The target was lysozyme.

Target sequence: MQLGPKGEALIKKWEGYSKDLGDGRVQAYPDPATGGAPWTIGWGSTGADIRKGTIWTREKAQARFTAHVGEFAAQVSKLLATTPTTQNQFDAMVSLAYNVGATNFAASTLLRKHRARDYAGAAGEFSRWNKAAGRVMAGLTKRRADEAKLYGTKS

Starting antibody Fv, with each chain numbered sequentially: VH: EVQLVQSGAEVKKPGESLKISCKGSGYTGERLVIGWVRQMPGKGLEWMGIIAFDNSYTRYSPSFQGQVTISADKSITTAYLQWSSLKASDTAMYYCARVFHHGMSRFFDLWGQGTLVTVSS VL: DIVMTQTPLSSPVTLGQPASISCRSSQSLVNPFGEDVLSWLQQRPGQPPRLLIYEAEVRESGVPDRFSGSGAGTDFTLKISRVEAEDVGVYYCMQFFQTPITFGGGTKVEIK

Predicted structure:
């Protein structure tokens, strides 16, 4: 399966588009805690090619985002195998995997319940992924709620 | 148990130098960001600056820029606050605090016990 | 600089009764992820500050559930549902949305 428009919009909402220069371009910004690396740009892109002074067009930011999210979509699709999955369910799970990592998603109780066709149980598992460094983060709680809502929306 | 342990109280005269410390104990190997906060007697809290141990990035409050030096030695997980020439108005309690940071969310989640600095003739 | 204004300056409270502390920022503290970068600190007499609430509403581990934070954007409230003797101290709001980091002036909670 491939990521649909709802999944793309959901991931972009929660990754943000930064640091906007006001004309559609973005500039790399530093980790506020270090004042430097890692540098971030666009919809959450990082990498060795992203450093102080890096500027991307919206088109480049979109291309880099599409490539990265495509990798996660392929991994999630493989993990689902032949399990009956709606586009909304798929998009929600790709959004989760993009944020928590494919390894963590692959080992999740959410995926196990989904593969057992326990869709209500799988929907309830999103809210458990709300911590960073052992702390509940309000933004992650909100992001998980949006993902669970998409997962449960009929398509 | 993770703690921030500060150096002991200091009694100094105007014009003397001073370097106080804040040691993280109970963990190592993480990106550590330490802030310094002043509390003058009977007054509120004032942010002085922060230092990130990974790259020694330092940011000062405009009110303290040029008045103090913030530094760190990551090999012993220790931050420092330093004056080259103390004034009587530097009499205060000085706290260090760890910055928790994730994405664009930040807060002081762990505080040292404080170092009382008294500057009097 | 973001100005943080706390009210009241002093809140004398009867044991077991609620207390409510207001904090207003001169500009919005919400980040692009919908988190208000606003913390509440407690300073008991003779002690260092202690984190109570982060992101305006999330209780720190080990903080009793009688403490709650609410509000968004520029207006925030700390509530103590039933004040206990150990809650005596000064409470500060604090923003780290941007540097310089700024604090409210403090609210003294005391038992009358």
């Amino acid at each position: 399966m491939q990521l649909g428009p709802k999944g793309e919009a959901l991931i972009k909402k929660w990754e943000g588009y930064s640091k906007d220069l006001g004309d559609g371009r973005v500039q790399a910004y530093p980790d506020p805690a270090t004042g430097g690396a890692p540098w971030t740009i666009g919809w959450g892109s990082t990498g060795a090619d992203i450093r102080k002074g890096t500027i991307w067009t919206r088109e480049k930011a979109q291309a880099r985002f599409t490539a990265h999210v495509g990798e996660f979509a392929a991994q999630v699709s493989k993990l689902l195998a032949t399990t009956p999955t709606t586009q909304n369910q798929f998009d929600a799970m790709v959004s989760l995997a993009y944020n928590v990592g494919a390894t963590n998603f692959a080992a999740s109780t959410l995926l196990r319940k989904h593969r057992a066709r326990d869709y209500a149980g799988a929907a309830g598992e999103f809210s458990r992924w709300n911590k960073a460094a052992g702390r509940v983060m309000a933004g992650l709680t909100k992001r998980r709620a949006d993902e669970a809502k998409l997962y449960g929306t009929k398509s | 148990e993770v703690q921030l342990v500060q150096s002991g109280a200091e009694v100094k005269k105007p014009g003397e130098s001073l370097k106080i410390s804040c040691k993280g104990s109970g963990y190592t190997g993480e990106r550590l960001v330490i802030g310094w906060v002043r509390q003058m007697p009977g007054k509120g809290l004032e942010w002085m600056g922060i230092i990130a141990f990974d790259n020694s990035y330092t940011r000062y409050s405009p009110s303290f820029q040029g008045q103090v030096t913030i530094s760190a030695d990551k090999s012993i997980t220790t931050a420092y606050l330093q004056w080259s020439s103390l004034k009587a108005s530097d009499t205060a309690m000085y706290y260090c605090a760890r910055v928790f940071h994730h994405g664009m969310s930040r807060f002081f989640d762990l505080w040292g016990q404080g170092t009382l600095v008294t500057v009097s003739s | 600089d973001i100005v943080m204004t706390q009210t009241p300056l002093s809140s004398p409270v009867t044991l077991g009764q609620p207390a409510s502390i207001s904090c207003r920022s001169s500009q919005s503290l919400v980040n692009p992820f919908g988190e208000d970068v606003l913390s509440w600190l407690q300073q008991r007499p003779g002690q260092p500050p202690r984190l109570l609430i982060y992101e305006a509403e999330v209780r720190e581990s080990g903080v009793p559930d009688r403490f709650s934070g609410s509000g968004a954007g520029t207006d925030f409230t700390l509530k103590i549902s039933r004040v206990e003797a150990e809650d005596v101290g000064v409470y500060y709001c604090m923003q780290f949305f941007q540097t310089p980091i700024t604090f409210g002036g403090g609210t003294k909670v005391e038992i009358k």

All structures and effects on binding described here were computational judgments drawn from modelling of the interface, and none was measured.

## Trial 1: heavy-chain S105L

Heavy-chain Ser105, in CDR-H3, only grazed the target's Met137. Under S105L, binding was predicted to be impaired, so the starting design remained the reference, meaning the best design so far. The variant could not be placed on the target with confidence. The position may have been ill suited to a side chain larger than serine.

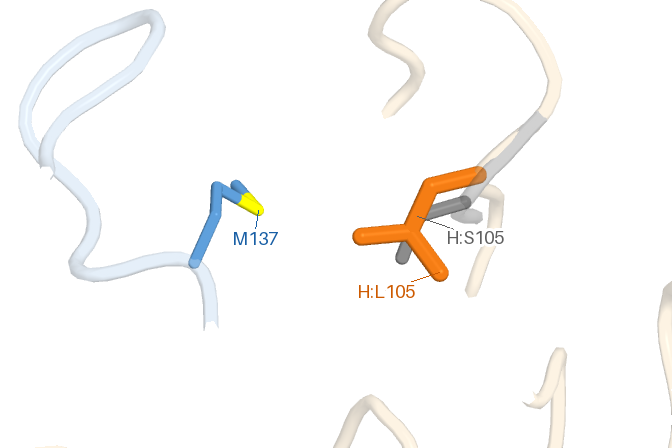
Heavy-chain S105L beside Met137, with the old side chain in gray, the new one in orange and target residues in blue. Here and below, any dashes link polar atoms that lie close in one sampled model; the text goes by what most predictions agree on, which may be fewer bonds.

## Trial 2: light-chain E55M

Light-chain Glu55, in CDR-L2, lay against the target's Met137 and Ala138 and hydrogen-bonded to the Ala138 backbone. With E55M, modelled binding was poorer, and the mutation was dropped. No reliable complex emerged. Ala138 sat at the start of a helix, where backbone NH groups often welcome a carboxylate, and methionine probably could not substitute as an acceptor.

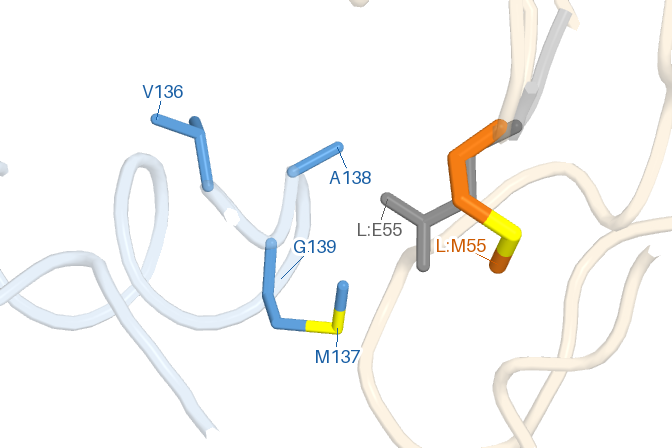
Light-chain E55M with target residues Val136 to Gly139.

## Trial 3: heavy-chain Y57V and G103F, light-chain E35D

Heavy-chain Tyr57 (CDR-H2) contacted the target's Thr34 and Gly35, while heavy-chain Gly103 (CDR-H3) brushed Pro32. Light-chain Glu35 (CDR-L1) met Ala138 and Gly139, hydrogen-bonding to the latter's backbone. Given Y57V, G103F and E35D, the variant was expected to fall far short of the reference. Its binding geometry was uncertain. A lost ring, added bulk or a shortened acid could each have contributed.

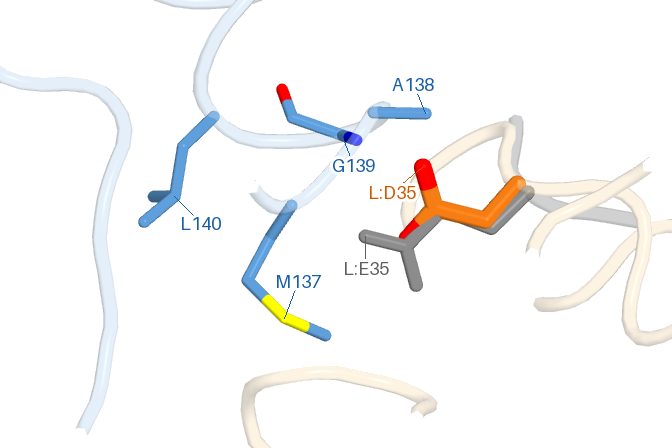
Light-chain E35D, superposed on the earlier design's pose, with target residues Met137 to Leu140.

## Trial 4: heavy-chain N55S, light-chain E55V

Heavy-chain Asn55 (CDR-H2) touched the target's Thr34 and hydrogen-bonded to its backbone, much as light-chain Glu55 did at Ala138. The prediction placed N55S with E55V far below the reference. It yielded no dependable pose. Valine could not have kept the bond to Ala138, although the share of each mutation remained unknown.

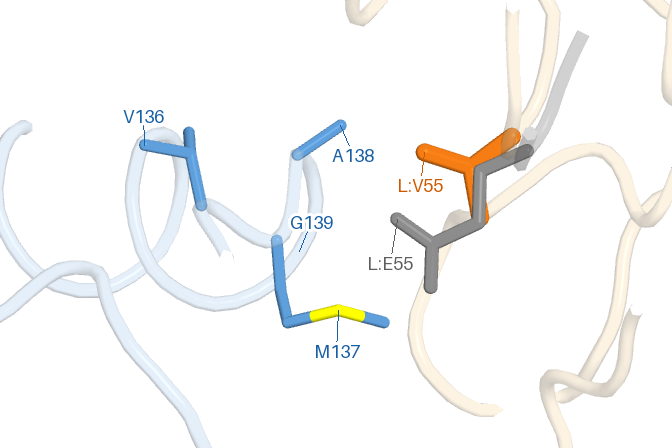
Light-chain E55V with target residues Val136 to Gly139.

## Trial 5: light-chain E55Y

E55Y put an aromatic ring in place of the light-chain carboxylate facing the target's Met137 and Ala138. Binding was predicted to be severely impaired, and glutamate stayed. Again the complex was not confidently modelled. Tyrosine's hydroxyl was presumably a poor replacement for the charged acceptor, and its rigid ring may have been harder to accommodate than methionine.

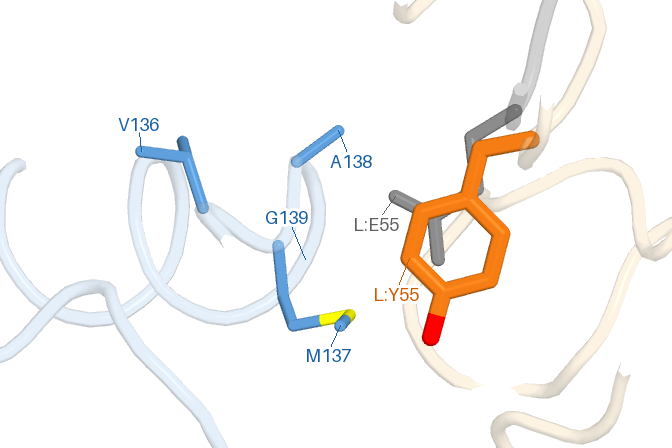
Light-chain E55Y with target residues Val136 to Gly139.

## Trial 6: heavy-chain R106N, light-chain E35V and T99F

Heavy-chain Arg106 (CDR-H3) scarcely reached the target's Pro32, light-chain Glu35 engaged Ala138 and Gly139, and light-chain Thr99 (CDR-L3) had no consistent partner. With R106N, E35V and T99F, predicted binding was better, and this variant became the reference.

Asn106 hydrogen-bonded to the Pro32 backbone, and Phe99 covered the target's Ala33, Thr34 and Gly35. Val35 gave up the Gly139 bond and rested against Ala138 and Lys142, while light-chain Phe33 lost contact with the target's Glu15. Small loop residues leave their backbone accessible to an amide or a flat ring, which may explain the gain, but no single mutation could be credited.

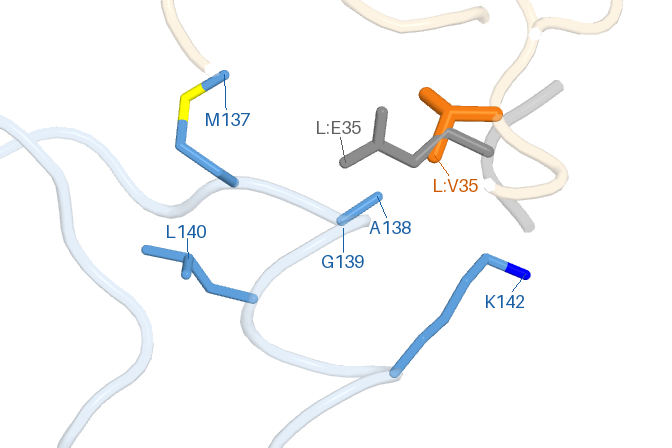
Light-chain E35V with target residues Met137 to Leu140 and Lys142.

## Trial 7: heavy-chain I50L, light-chain E55D and F99M

Heavy-chain Ile50 (CDR-H2) touched the target's Thr34, light-chain Glu55 met Met137 and the Ala138 backbone, and light-chain Phe99 spanned Ala33 to Gly35. Given I50L, E55D and F99M, the variant was expected, with some doubt, to fall short of the reference and was set aside.

Asp55 kept the Ala138 hydrogen bond, but neither Leu50 nor Met99 held a lasting contact. Thinner coverage of the loop may have outweighed new contacts from heavy-chain Ala52 to Thr34 and from light-chain Phe33 to Glu15.

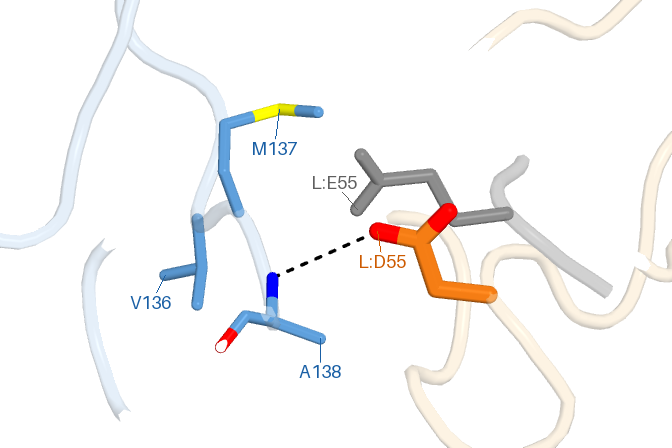
Light-chain E55D with target residues Val136, Met137 and Ala138.

## Trial 8: heavy-chain F100Y

Heavy-chain Phe100, in CDR-H3, nestled among the target's Ala132, Ala133, Arg135 and Met137. Modelling put F100Y, which added only a hydroxyl, far below the reference.

Tyr100 hydrogen-bonded to the Ala132 backbone but lost the packing against both alanines. Heavy-chain His102 also parted from the target's Leu140, and light-chain Val35 from Ala138, although heavy-chain Arg31 and Ala52 gained contacts. The hydroxyl probably disturbed a close nonpolar fit at a cost that the new interactions did not repay.

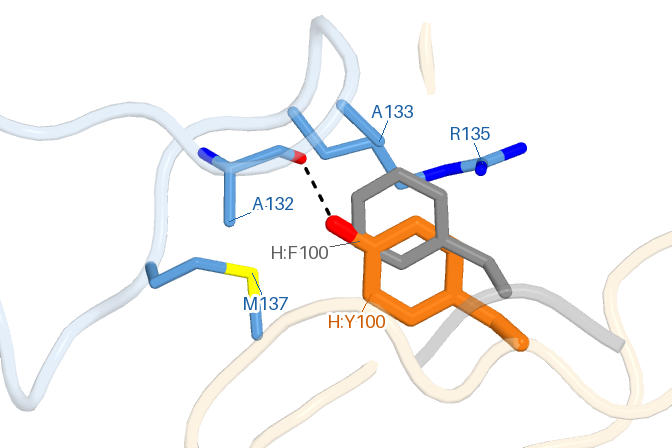
Heavy-chain F100Y with target residues Ala132, Ala133, Arg135 and Met137.

## Trial 9: light-chain Y54M

Light-chain Tyr54, a framework residue, leaned on the target's Arg135 and Val136 and hydrogen-bonded to the Val136 backbone. Under Y54M, predicted binding was roughly preserved, and the reference kept its tyrosine. Met54 retained only the Arg135 contact, which suggested that the interactions with Val136 added little at this position.

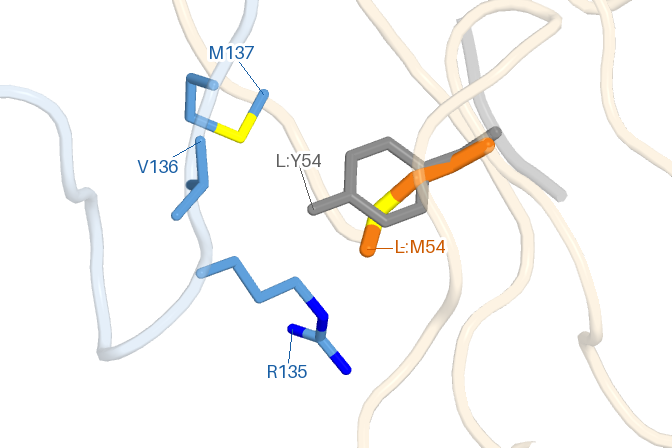
Light-chain Y54M with target residues Arg135, Val136 and Met137.

## Trial 10: heavy-chain A52D, light-chain F33I

Heavy-chain Ala52 (CDR-H2) made glancing contact with the target's Thr34, and light-chain Phe33 (CDR-L1) lay against Trp14. With A52D and F33I, computed binding was better, and both were carried forward. Asp52 now packed against Thr34, while Ile33 still met Trp14. Aspartate's longer reach or a better fit of isoleucine could have been responsible, as neither was tested alone.

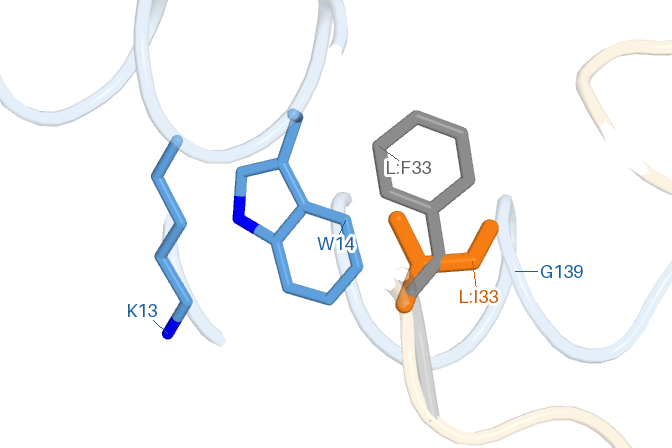
Light-chain F33I with target residues Lys13, Trp14 and Gly139.

## Trial 11: heavy-chain Y57R and F100R

Heavy-chain Tyr57 by now covered the target's Thr34, Gly36 and Ala37, and heavy-chain Phe100 still met Ala132, Ala133, Arg135 and Met137. Given Y57R and F100R, the variant was expected to trail the reference by a wide margin. No trustworthy pose was obtained. Losing two rings and introducing positive charge near Arg135 were both plausible causes.

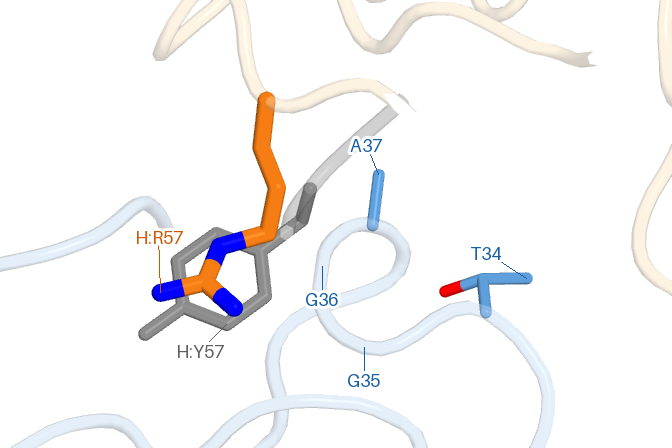
Heavy-chain Y57R with target residues Thr34 to Ala37.

## Trial 12: heavy-chain F100H

F100H exchanged the heavy-chain phenyl ring beside the target's Ala132, Ala133, Arg135 and Met137 for a smaller, polar imidazole. The calculation ranked it far below the reference. It also left the binding mode unresolved. Together with F100Y, this implied that aromaticity was insufficient, and that the site preferred phenylalanine's shape and nonpolar surface.

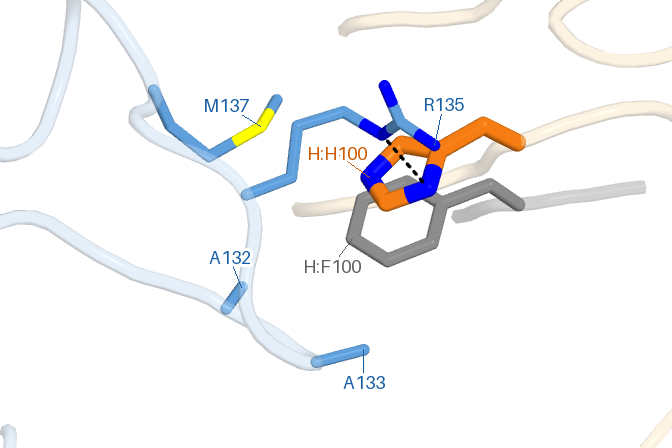
Heavy-chain F100H with target residues Ala132, Ala133, Arg135 and Met137.

## Trial 13: heavy-chain N106D

Heavy-chain Asn106 hydrogen-bonded to the backbone of the target's Pro32 and touched both Pro32 and Ala33. Under N106D, binding was predicted to be greatly impaired, so asparagine was retained.

Asp106 made no stable contact, heavy-chain Ile50 lost Thr34, and heavy-chain Tyr57 lost Gly36 and Ala37. A proline backbone offers a carbonyl but no NH, so its partner must donate the hydrogen bond. Aspartate, similar in size but normally unable to donate, probably loosened the hold on this loop.

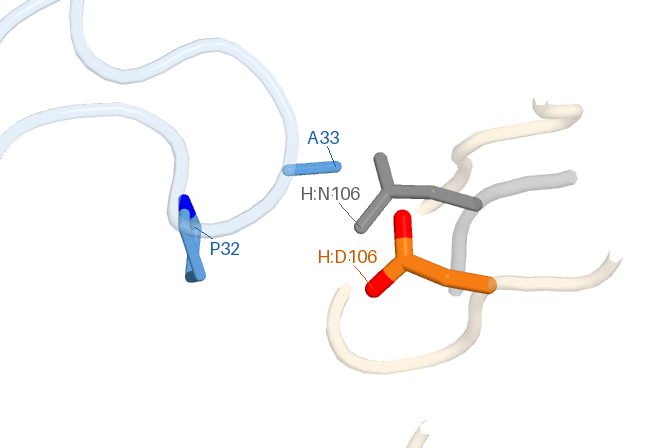
Heavy-chain N106D with target residues Pro32 and Ala33.

## Trial 14: light-chain V58L

Light-chain Val58, in CDR-L2, only skimmed the target's Val136 in the reference. With V58L, predicted binding was better, and the mutation was adopted. Leu58 settled against Val136, its additional carbon apparently closing a gap between two nonpolar surfaces.

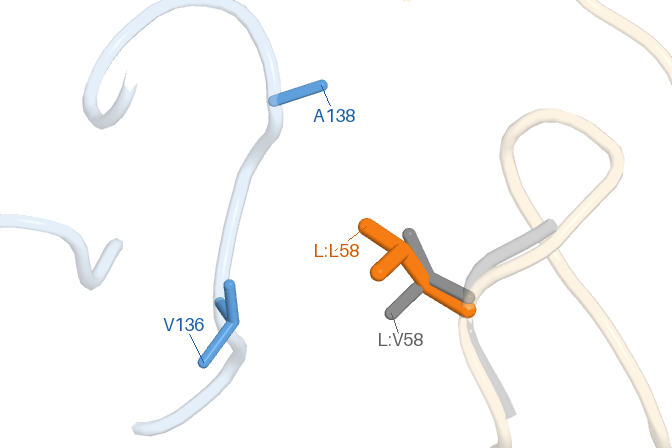
Light-chain V58L with target residues Val136 and Ala138.

## Trial 15: heavy-chain I50Y

Heavy-chain Ile50 rested against the target's Thr34. Given I50Y, the variant was expected to bind far less well than the reference. Tyr50 contacted Ala33 and Thr34 and hydrogen-bonded to the Ala33 backbone. However, heavy-chain Tyr57 lost Gly36 and Ala37, and heavy-chain Arg59 lost its bond to the Gly35 backbone. The larger ring may have pushed the target loop away from these neighbors.

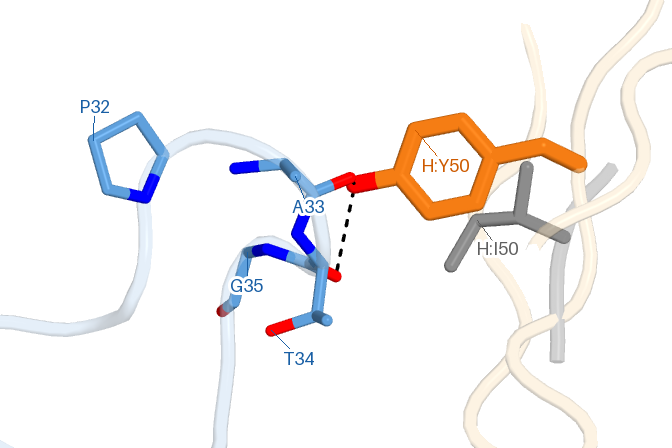
Heavy-chain I50Y with target residues Pro32 to Gly35.

## Trial 16: heavy-chain S105Y

S105Y replaced the small heavy-chain serine at the fringe of the target's Met137. The prediction placed it below the reference, and serine stayed. Tyr105 contacted Met137 and Gly139 and hydrogen-bonded to the Gly139 backbone, gains that did not explain the outcome. Heavy-chain Arg98 also came near the like-charged target Arg135. As with leucine, added bulk may have unsettled CDR-H3.

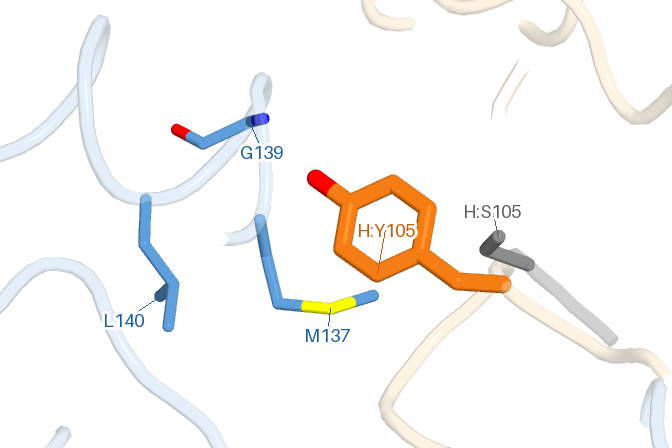
Heavy-chain S105Y with target residues Met137, Gly139 and Leu140.

## The final design and the target's preferences

The best design was the reference from trial 14, which was predicted to bind far better than the start. It carried heavy-chain A52D and R106N with light-chain F33I, E35V, V58L and T99F.

Final sequence: VH: EVQLVQSGAEVKKPGESLKISCKGSGYTGERLVIGWVRQMPGKGLEWMGIIDFDNSYTRYSPSFQGQVTISADKSITTAYLQWSSLKASDTAMYYCARVFHHGMSNFFDLWGQGTLVTVSS VL: DIVMTQTPLSSPVTLGQPASISCRSSQSLVNPIGVDVLSWLQQRPGQPPRLLIYEAELRESGVPDRFSGSGAGTDFTLKISRVEAEDVGVYYCMQFFQFPITFGGGTKVEIK

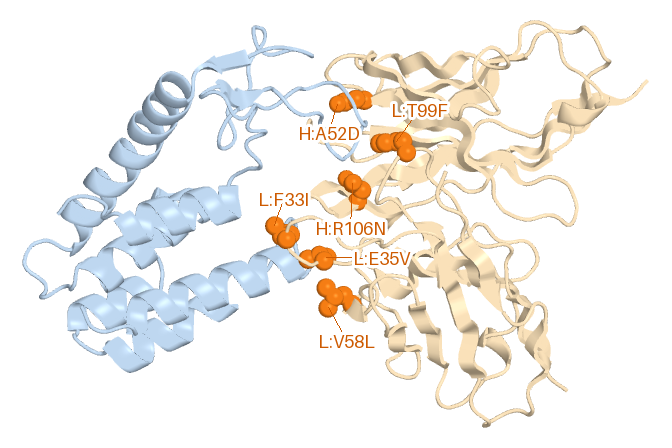
The final complex, with the target in pale blue, the binder in pale orange and side chains that differ from the start as orange spheres.

The predictions favored a binder that held two stretches of the target. Along Asp31 to Ala37, the clearest preferences were for a neutral hydrogen-bond donor, asparagine, at heavy-chain 106 and a compact hydrophobic residue, isoleucine, at heavy-chain 50. The rings of heavy-chain Tyr57 and light-chain Phe99 covered this loop, heavy-chain Asp52 met Thr34, and heavy-chain Arg31 formed a salt bridge with Asp31, though none of these was tested alone.

Along Ala132 to Lys142, the predictions favored phenylalanine at heavy-chain 100, a carboxylate at light-chain 55 for the Ala138 backbone, and leucine at light-chain 58 to reach Val136. Heavy-chain Asp109 and light-chain Glu60, never varied, formed salt bridges with Arg135, while light-chain 54 tolerated methionine.

The modelling argued against polar replacements for heavy-chain Phe100, an acid at heavy-chain 106, uncharged replacements for light-chain Glu55, and extra bulk at heavy-chain 50 or 105. Tyrosines at heavy-chain 50, 100 and 105 each added a hydrogen bond yet lowered predicted binding, suggesting that the surrounding fit mattered more than an additional contact.